The target is a Roadblock/LAMTOR2 domain-containing protein from Streptosporangiaceae, with this sequence: MDLRREIHEEMLLLRGRTNEITGVLTCTVDGMLVSADLAENVDQTAALTSAVLSMSRRMTDLTRIGELEETLISATRGFTAHYAAGPKLVLTVLAVPGANLGLLRIEGRKTAAKIAAIVERE

The starting binder is a nanobody, numbered sequentially along its chain: EVQLVESGGGLVQAGGSLRLFCAASGFTSSDDTMAWLRQAPGKRREWVALITRSDRIGYADSVKDRFTISRDNAKNTVSLQMNSLKPEDTAIYFCARLSYYGSQLWGQGTQVTVSS

Modelled complex:
Amino acid sequence: MDLRREIHEEMLLLRGRTNEITGVLTCTVDGMLVSADLAENVDQTAALTSAVLSMSRRMTDLTRIGELEETLISATRGFTAHYAAGPKLVLTVLAVPGANLGLLRIEGRKTAAKIAAIVERE
Amino acid sequence: EVQLVESGGGLVQAGGSLRLFCAASGFTSSDDTMAWLRQAPGKRREWVALITRSDRIGYADSVKDRFTISRDNAKNTVSLQMNSLKPEDTAIYFCARLSYYGSQLWGQGTQVTVSS
């Protein structure tokens, strides 16, 4: 079975658990797309995720707070969150304004862990 | 050539039941994740239920334990059994195919109206 299809299923199950999620995407930490359910700008979102992670790692390195696990970008019309899915992949989640961030974080981290497990089995 | 056609919508009293059907043609529905979504007037389109190609199922919290998605691969159909209907369930219900590539195929929708 194609790993990209397994990852896609986990992302769709995450999206189906809440109507506050507007898009999901998994890419490598270098910005290479793996799978997505996102209407537009899929490749740009993957590439920008790599840039966000790079700058975030510089911050965690400078402040000595350890390995980057997640990010949250909060804006007037929504949120973008990134959850580490093992050392090589990242799950990006887009959500509506006013989303339940606690639930989003719990479910996002669970899904990222499942994605990491899929890759580790192979 | 490739299409989804919904049926089974109608008017029903609160507390009642309806069963929606989605007929797929031009492709094998068991090869993809299939979903039901709905849109009430003036609201965003929302997820209701999905069934993956490996038969894993997800439900929106608002319909969990009241709605059941199922698939009949012999008939190439997906169904949504809706029980204990509430006025809040009033919407146009759409069947969708969610391609692994990120593209979506939609049906025309079927109206469900729940009166109090």
């Amino acid at each position: 079975m194609d790993l990209r299809r397994e990852i896609h299923e986990e992302m769709l199950l995450l999206r189906g658990r809440t109507n506050e999620i507007t898009g999901v995407l998994t890419c490598t930490v270098d910005g290479m797309l793996v799978s997505a359910d996102l209407a537009e700008n899929v490749d740009q979102t993957a590439a920008l995720t790599s840039a966000v992670l790079s700058m975030s790692r510089r911050m965690t390195d400078l402040t000595r707070i350890g390995e980057l696990e997640e990010t949250l970008i909060s804006a007037t019309r929504g949120f973008t969150a990134h959850y580490a899915a093992g050392p090589k992949l990242v799950l990006t989640v887009l959500a509506v304004p006013g989303a339940n961030l606690g639930l989003l974080r719990i479910e996002g981290r669970k899904t990222a862990a499942k994605i990491a497990a899929i890759v580790e089995r192979e | 050539e490739v299409q989804l056609v919904e049926s089974g919508g109608g008017l029903v009293q609160a507390g009642g039941s309806l069963r929606l059907f989605c007929a797929a043609s031009g492709f094998t529905s068991s090869d993809d994740t299939m979903a039901w979504l709905r849109q009430a007037p003036g609201k965003r389109r929302e997820w209701v239920a999905l069934i993956t190609r490996s038969d894993r199922i997800g439900y929106a919290d608002s319909v969990k334990d009241r709605f059941t998605i199922s698939r009949d691969n012999a008939k190439n159909t997906v169904s949504l059994q809706m029980n204990s209907l509430k006025p809040e369930d009033t919407a146009i219900y759409f069947c969708a195919r969610l391609s692994y590539y990120g593209s979506q195929l939609w049906g025309q929708g079927t109206q469900v109206t729940v009166s109090s």

The site centres on the target's N-terminal helix, where hydrophobic Leu12 and Leu13 lie among charged residues, including Arg4, Arg5, Glu9, Glu10 and Arg15. The binder's CDR1 touches Leu12, CDR2 covers Glu9 and Leu13, and CDR3 reaches Arg4, Arg5, His8 and Leu12. Framework residues Glu46 and Trp47 meet target Asn19 in the following loop.

All structures here are computed, and every binding outcome is a prediction drawn from them. Each round is compared with the parent sequence, the best design up to that point.

## Round 1: G58A

Binder Gly58, in CDR2, only grazes target Leu13. The G58A variant shows better predicted binding and becomes the parent sequence. Ala58 packs against target Gly16, and binder Arg44 gains a hydrogen bond to the backbone of target Asn19. Glycine leaves a bare patch on a helix, which the added methyl probably covers.

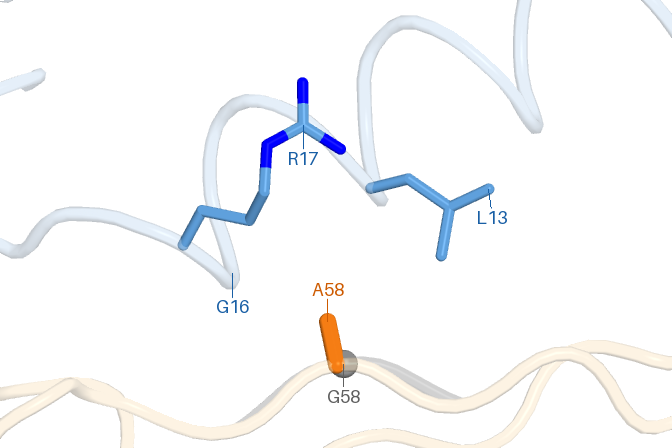
G58A near target Leu13, Gly16 and Arg17, with the old side chain gray, the new one orange and target residues blue. Here and below, any dashes link polar atoms that lie close in one sampled model; the text counts only contacts that most of the models share.

## Round 2: L50W and T52R

In CDR2, Leu50 lightly touches target Leu12, Leu13 and Gly16, while Thr52 hydrogen-bonds to target Glu9 and packs against Glu9 and Leu13. Judged against the parent sequence, L50W with T52R greatly diminishes predicted binding, and the pair is dropped. The variant cannot be placed reliably on the target, so its contacts are unknown. Such large side chains may simply not fit this close to the helix.

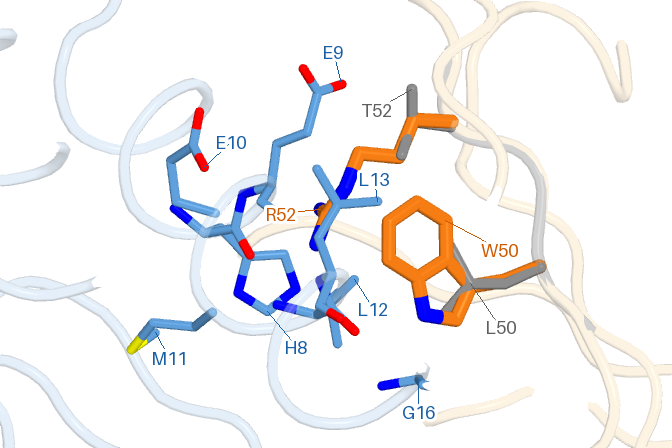
L50W and T52R laid onto the earlier design's pose, beside the target segment from His8 to Gly16.

## Round 3: Q104R

Gln104, in CDR3, hydrogen-bonds to Asp37 on a target strand. Q104R is likely beneficial for binding and is carried forward. Arg104 forms a salt bridge with Asp37, and binder Ala60 gains a main-chain hydrogen bond with target Gly16. The charge pairing seems to outweigh any repulsion from nearby target Arg15.

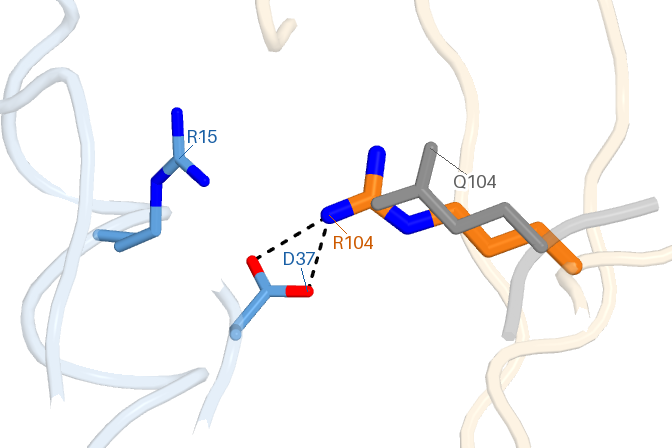
Q104R with target Arg15 and Asp37.

## Round 4: D31E and R53Y

Asp31, in CDR1, has no lasting contact with the target, and Arg53, in CDR2, sits near the like charge of target Arg5. By the model's reckoning, the D31E/R53Y variant is a stronger binder than the parent sequence, and replaces it. Tyr53 packs against target Arg5 and Glu9 and hydrogen-bonds to Glu9, while the Glu31 backbone bonds to Arg5. Exchanging repulsion for packing is a plausible explanation, though the substitutions are not tested separately.

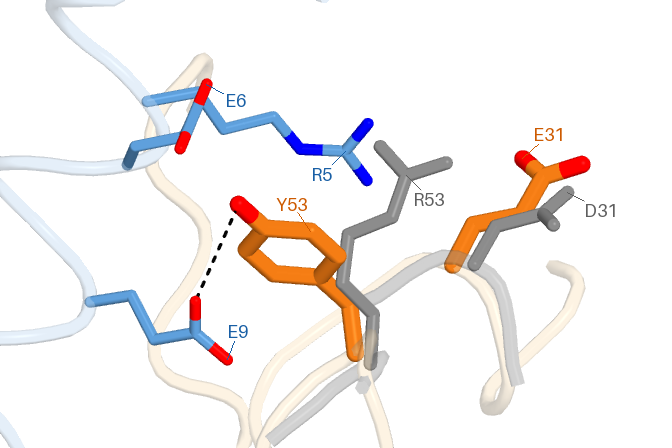
R53Y and D31E with target Arg5, Glu6 and Glu9.

## Round 5: L98P, S99Y and Y101D

In CDR3, Leu98 packs against target Leu12, Ser99 brushes target His8, and Tyr101 brushes target Asp2 and Arg5. The variant with L98P, S99Y and Y101D shows better predicted binding, and all three are kept. Pro98 still covers Leu12, the Tyr99 backbone bonds to His8, and Asp101 just reaches target Ala36 and Val42.

Binder Tyr100 and Gly102 now form main-chain hydrogen bonds with Ala36, although Glu31 loses its bond to Arg5 and Trp47 its packing on target Asn19. I suspect the loop as a whole settles against the target strand, perhaps stiffened by the proline.

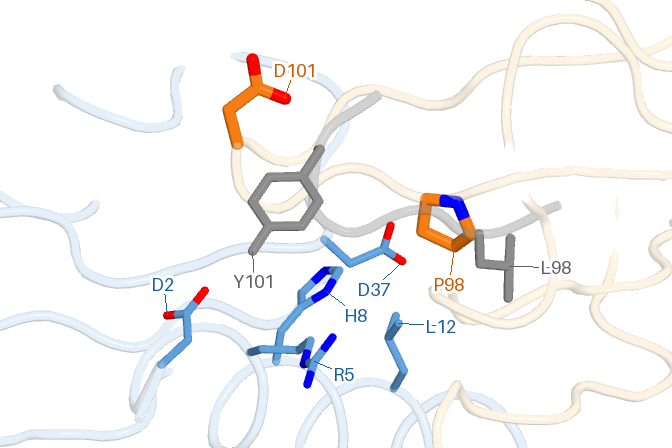
L98P and Y101D with target Asp2, Arg5, His8, Leu12 and Asp37.

## Round 6: L50I, S54Y and Y99F

Binder Leu50 packs against target Leu12, Ser54 hydrogen-bonds to target Glu9, and the Tyr99 backbone bonds to target His8. Against the parent sequence, L50I, S54Y and Y99F together confer much diminished predicted binding and are discarded. Ile50 retains Leu12, but Phe99 only skims His8 and target Ala36. Tyr54 lies against target Met1 and Glu9 without the serine's bond. Binder Arg56 loses its salt bridge to Glu9, and Tyr53 now holds Glu9 only through its backbone. Disruption around this glutamate may account for much of the loss.

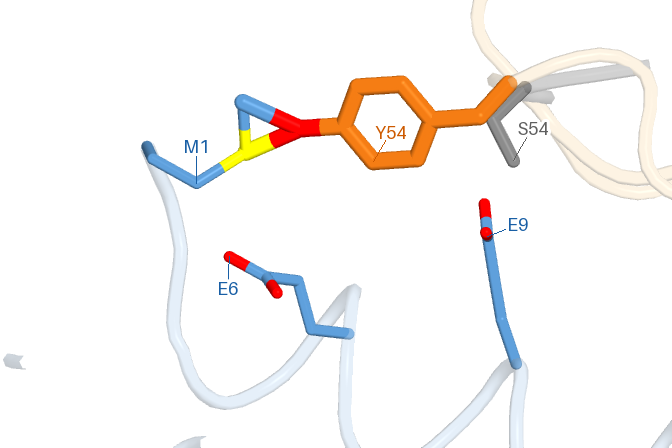
S54Y with target Met1, Glu6 and Glu9.

## Round 7: L50F and Y53F

Binder Leu50 rests on target Leu12, and Tyr53 packs against target Arg5 and Glu9, hydrogen-bonding to the latter. L50F with Y53F is likely highly detrimental to binding, so the parent sequence stays. Phe50 still touches Leu12, and Phe53 packs against Arg5, Glu6 and Glu9, without a hydroxyl to offer. Binder Ala58 leaves target Gly16, Pro98 shifts from Leu12 to His8, and Trp47 swaps its hydrogen bond from target Asn19 to Arg15. Such widespread movement suggests that a ring at position 50 crowds the interface.

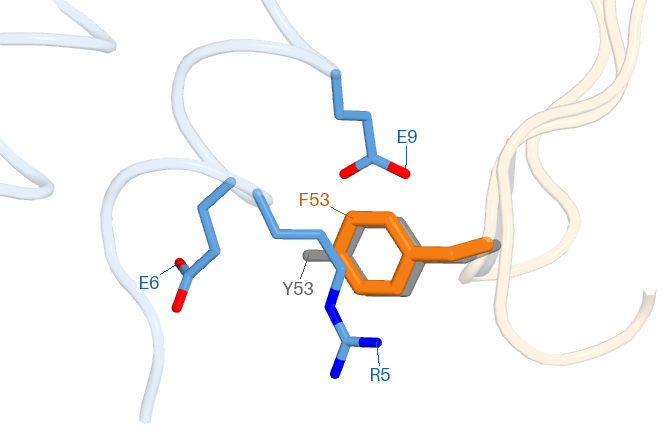
Y53F with target Arg5, Glu6 and Glu9.

## Round 8: T52M, Y53N and R56Q

In CDR2, Thr52 and Tyr53 hydrogen-bond to target Glu9, while Arg56 forms salt bridges with target Glu9 and Glu10 and packs against Leu13. By the model's reckoning, the T52M/Y53N/R56Q variant is a far weaker binder, and it is set aside. Met52 packs against Glu9, Leu12 and Leu13 but makes no hydrogen bond. Asn53 bonds to target Arg5 and, through its backbone, to Glu9. Gln56 scarcely reaches Leu13, and binder Ala58 leaves target Gly16. The acidic patch has lost its countercharge and several polar partners, which is probably costly.

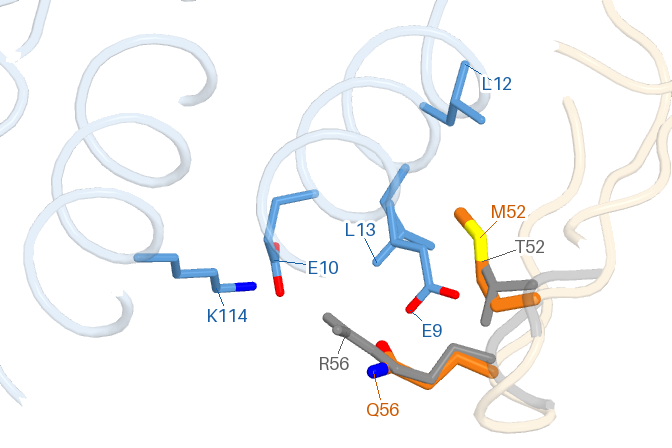
T52M and R56Q with target Glu9, Glu10, Leu12, Leu13 and Lys114.

## Round 9: D55G

Asp55, in CDR2, makes no persistent contact with the target. The D55G variant shows essentially unchanged predicted binding and is not adopted. Gly55 also stays clear of the target. Binder Tyr53 loses its hydrogen bond to target Glu9, so that bond appears dispensable on its own.

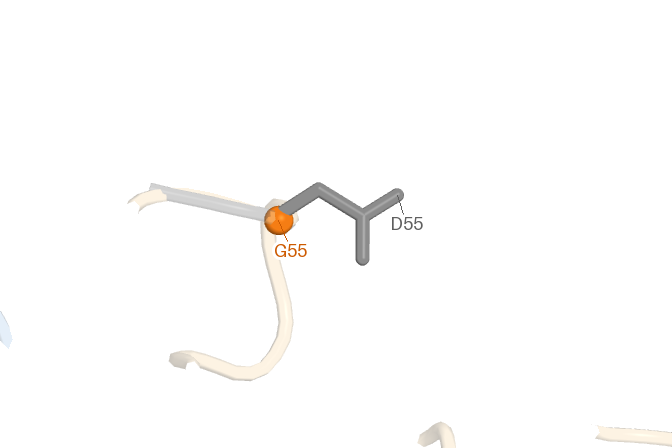
D55G, with no target residue close enough to draw.

## Round 10: D101N

Asp101, in CDR3, sits at the fringe of target Ala36 and Val42. Judged against the parent sequence, D101N confers little change in predicted binding, and the aspartate stays. Asn101 makes the same glancing contacts, suggesting that the charge matters little here.

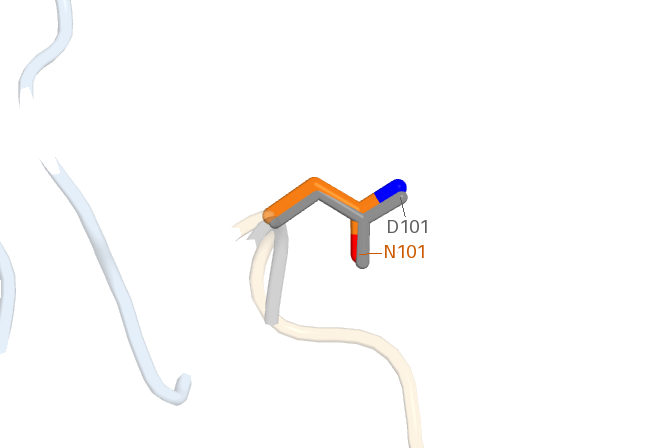
D101N, with no target residue near enough to be shown.

## Round 11: D55G, Y100S and R104V

Binder Asp55 lies away from the target. Tyr100 packs against target Arg4, Arg5 and His8, with its backbone bonded to target Ser35 and Ala36, and Arg104 pairs with target Asp37. Combining D55G, Y100S and R104V is likely detrimental to binding, and none is retained. Ser100 keeps the backbone bonds and His8 but loses the arginines. Val104 and Gly55 make no steady contact, and Tyr53 again releases its bond to target Glu9. Since D55G alone is neutral, the cost probably lies in the lost CDR3 packing, the lost salt bridge, or both.

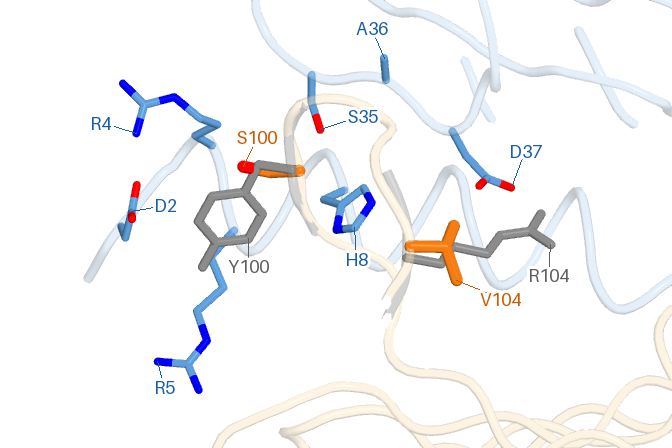
Y100S and R104V with target Arg4, Arg5, His8, Ser35, Ala36 and Asp37.

## Round 12: L50I, I57Y and Y100L

Binder Leu50 contacts target Leu12, Ile57 grazes target Leu13, and Tyr100 lies against target Arg4, Arg5 and His8. By the model's reckoning, the L50I/I57Y/Y100L variant is about as good a binder as the parent sequence, which remains in place. Ile50 and Tyr57 touch what their predecessors did. Leu100 preserves the packing and the main-chain bond to target Ala36, though not the bond to Ser35. Elsewhere, binder Glu31, Trp47 and Ala58 gain contacts, while Tyr53 loses its bond to target Glu9.

Position 100 seems to need bulk more than aromaticity. The tolerance of Ile50 also points to S54Y or Y99F as the trouble in round 6.

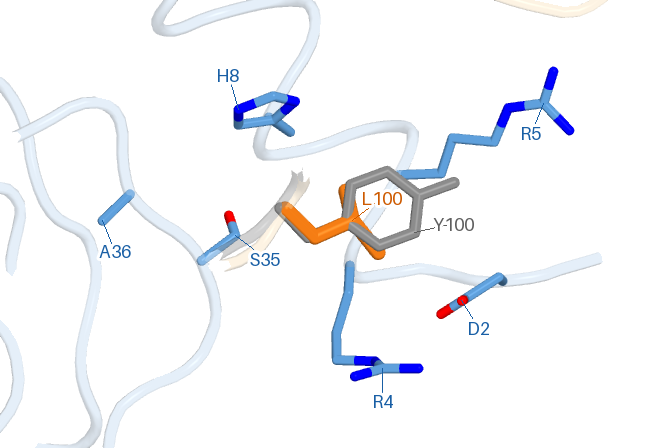
Y100L with target Arg4, Arg5, His8, Ser35 and Ala36.

## Round 13: T33H, Y53Q and A58S

Thr33, in CDR1, packs against target Leu12, binder Tyr53 against target Arg5 and Glu9, and Ala58 against target Gly16. The variant carrying T33H, Y53Q and A58S shows poorer predicted binding and is dropped. His33 spreads across target His8, Glu9 and Leu12, Gln53 engages Arg5 but not Glu9, and Ser58 only brushes Leu13 and Gly16. Binder Glu31 and Leu50 gain contacts, which apparently cannot offset looser packing at 53 and 58 or possible crowding at 33.

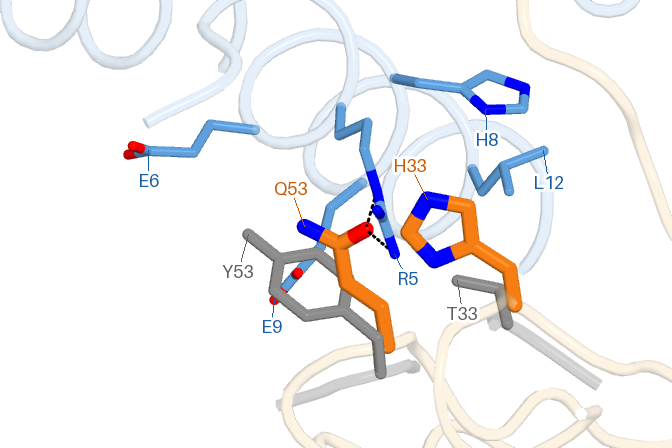
Y53Q and T33H with target Arg5, Glu6, His8, Glu9 and Leu12.

## Round 14: Y53F and Y99V

Binder Tyr53 hydrogen-bonds to target Glu9, and the Tyr99 backbone to target His8. Compared with the parent sequence, Y53F with Y99V confers diminished predicted binding and is not kept. Phe53 still packs against target Arg5 and Glu9, while Val99 merely skims His8 and Ala36. Both positions lose their hydrogen bonds, but the one at 53 has lapsed harmlessly before, which casts suspicion on Y99V. The drop is smaller than in round 7, consistent with L50F doing additional harm there.

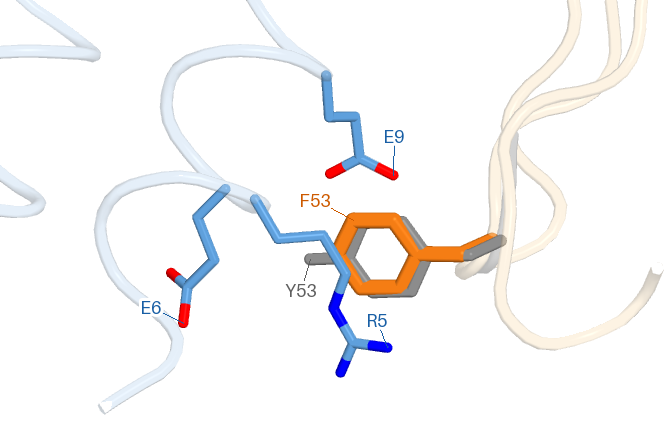
Y53F beside target Arg5, Glu6 and Glu9.

## Round 15: P98F and Y100F

In CDR3, Pro98 covers target Leu12, and Tyr100 bridges the target's helix and strand. P98F with Y100F is likely detrimental to binding, so the parent sequence stands. Phe98 still meets Leu12, and Phe100 keeps target Arg5 and His8 but loses Arg4. The backbone bonds from binder residues 99, 100 and 102 to target His8, Ser35 and Ala36 disappear, although Trp47 and Ala60 gain contacts. Because leucine is tolerated at 100, I suspect that replacing the proline unsettles the loop.

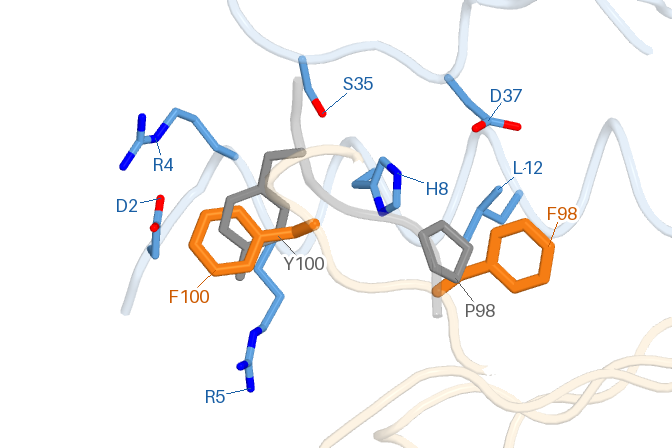
Y100F and P98F with target Arg4, Arg5, His8, Leu12, Ser35 and Asp37.

## Round 16: S29F, D32A and T33N

In CDR1, Ser29 and Asp32 have no lasting target contacts, while Thr33 rests on target Leu12. By the model's reckoning, the S29F/D32A/T33N variant is a stronger binder than the parent sequence, and all three substitutions are kept. Phe29 and Ala32 remain off the target, Asn33 still packs against Leu12, and binder Leu50 adds packing on target Leu13. These contacts do little to explain the gain.

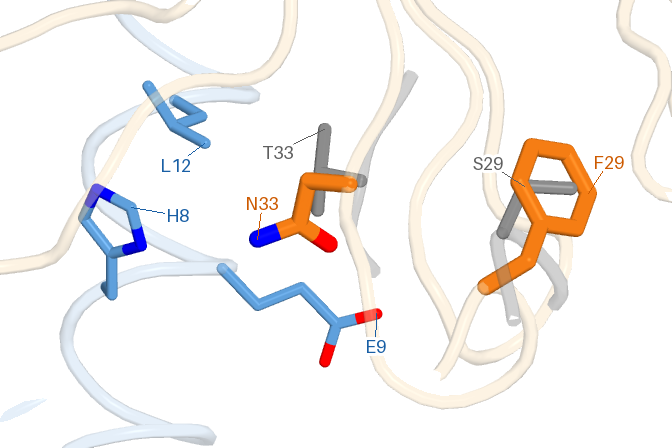
T33N and S29F with target His8, Glu9 and Leu12.

## What this target wants

The best design is the round 16 variant, predicted to bind far better than the starting nanobody, with a confidently modelled interface: EVQLVESGGGLVQAGGSLRLFCAASGFTFSEANMAWLRQAPGKRREWVALITYSDRIAYADSVKDRFTISRDNAKNTVSLQMNSLKPEDTAIYFCARPYYDGSRLWGQGTQVTVSS

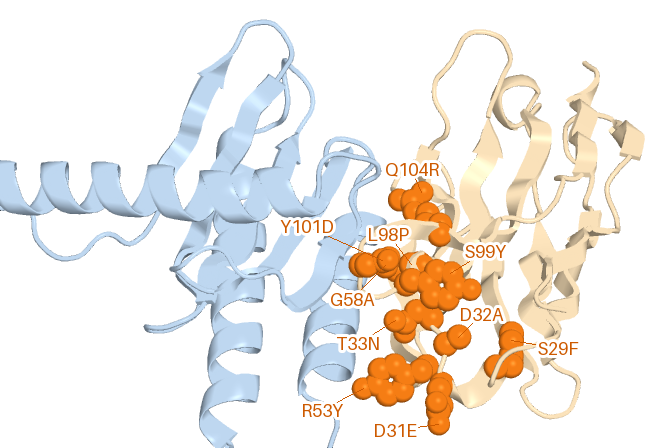
The final complex, with the target pale blue, the binder pale orange and side chains that differ from the start as orange spheres.

Along the helix, the predictions favor modest side chains over target Leu12, Leu13 and Gly16: Asn33, leucine or isoleucine at 50, and Ala58. Around target Glu9 and Glu10, they favor small hydroxyl-bearing residues at binder positions 52 and 54 and a positive Arg56, with Tyr53 lying across Glu9 and Arg5. Framework Arg44, Glu46 and Trp47 hold target Asn19, though they are never varied.

In CDR3, they favor a loop whose backbone bonds to target His8 and Ala36, apparently supported by Pro98 and Tyr99. Position 100 suits a large side chain against target Arg4 and Arg5, and Arg104 answers target Asp37. Binder positions 55 and 101 tolerate the changes tried.

The predictions argue against aromatic bulk at 50, large residues at 52 or 54, stripping Glu9 of its polar partners, and pulling CDR3 off the strand. Most of these preferences are inferred from combined substitutions, and only those for Ala58 and Arg104 rest on single changes.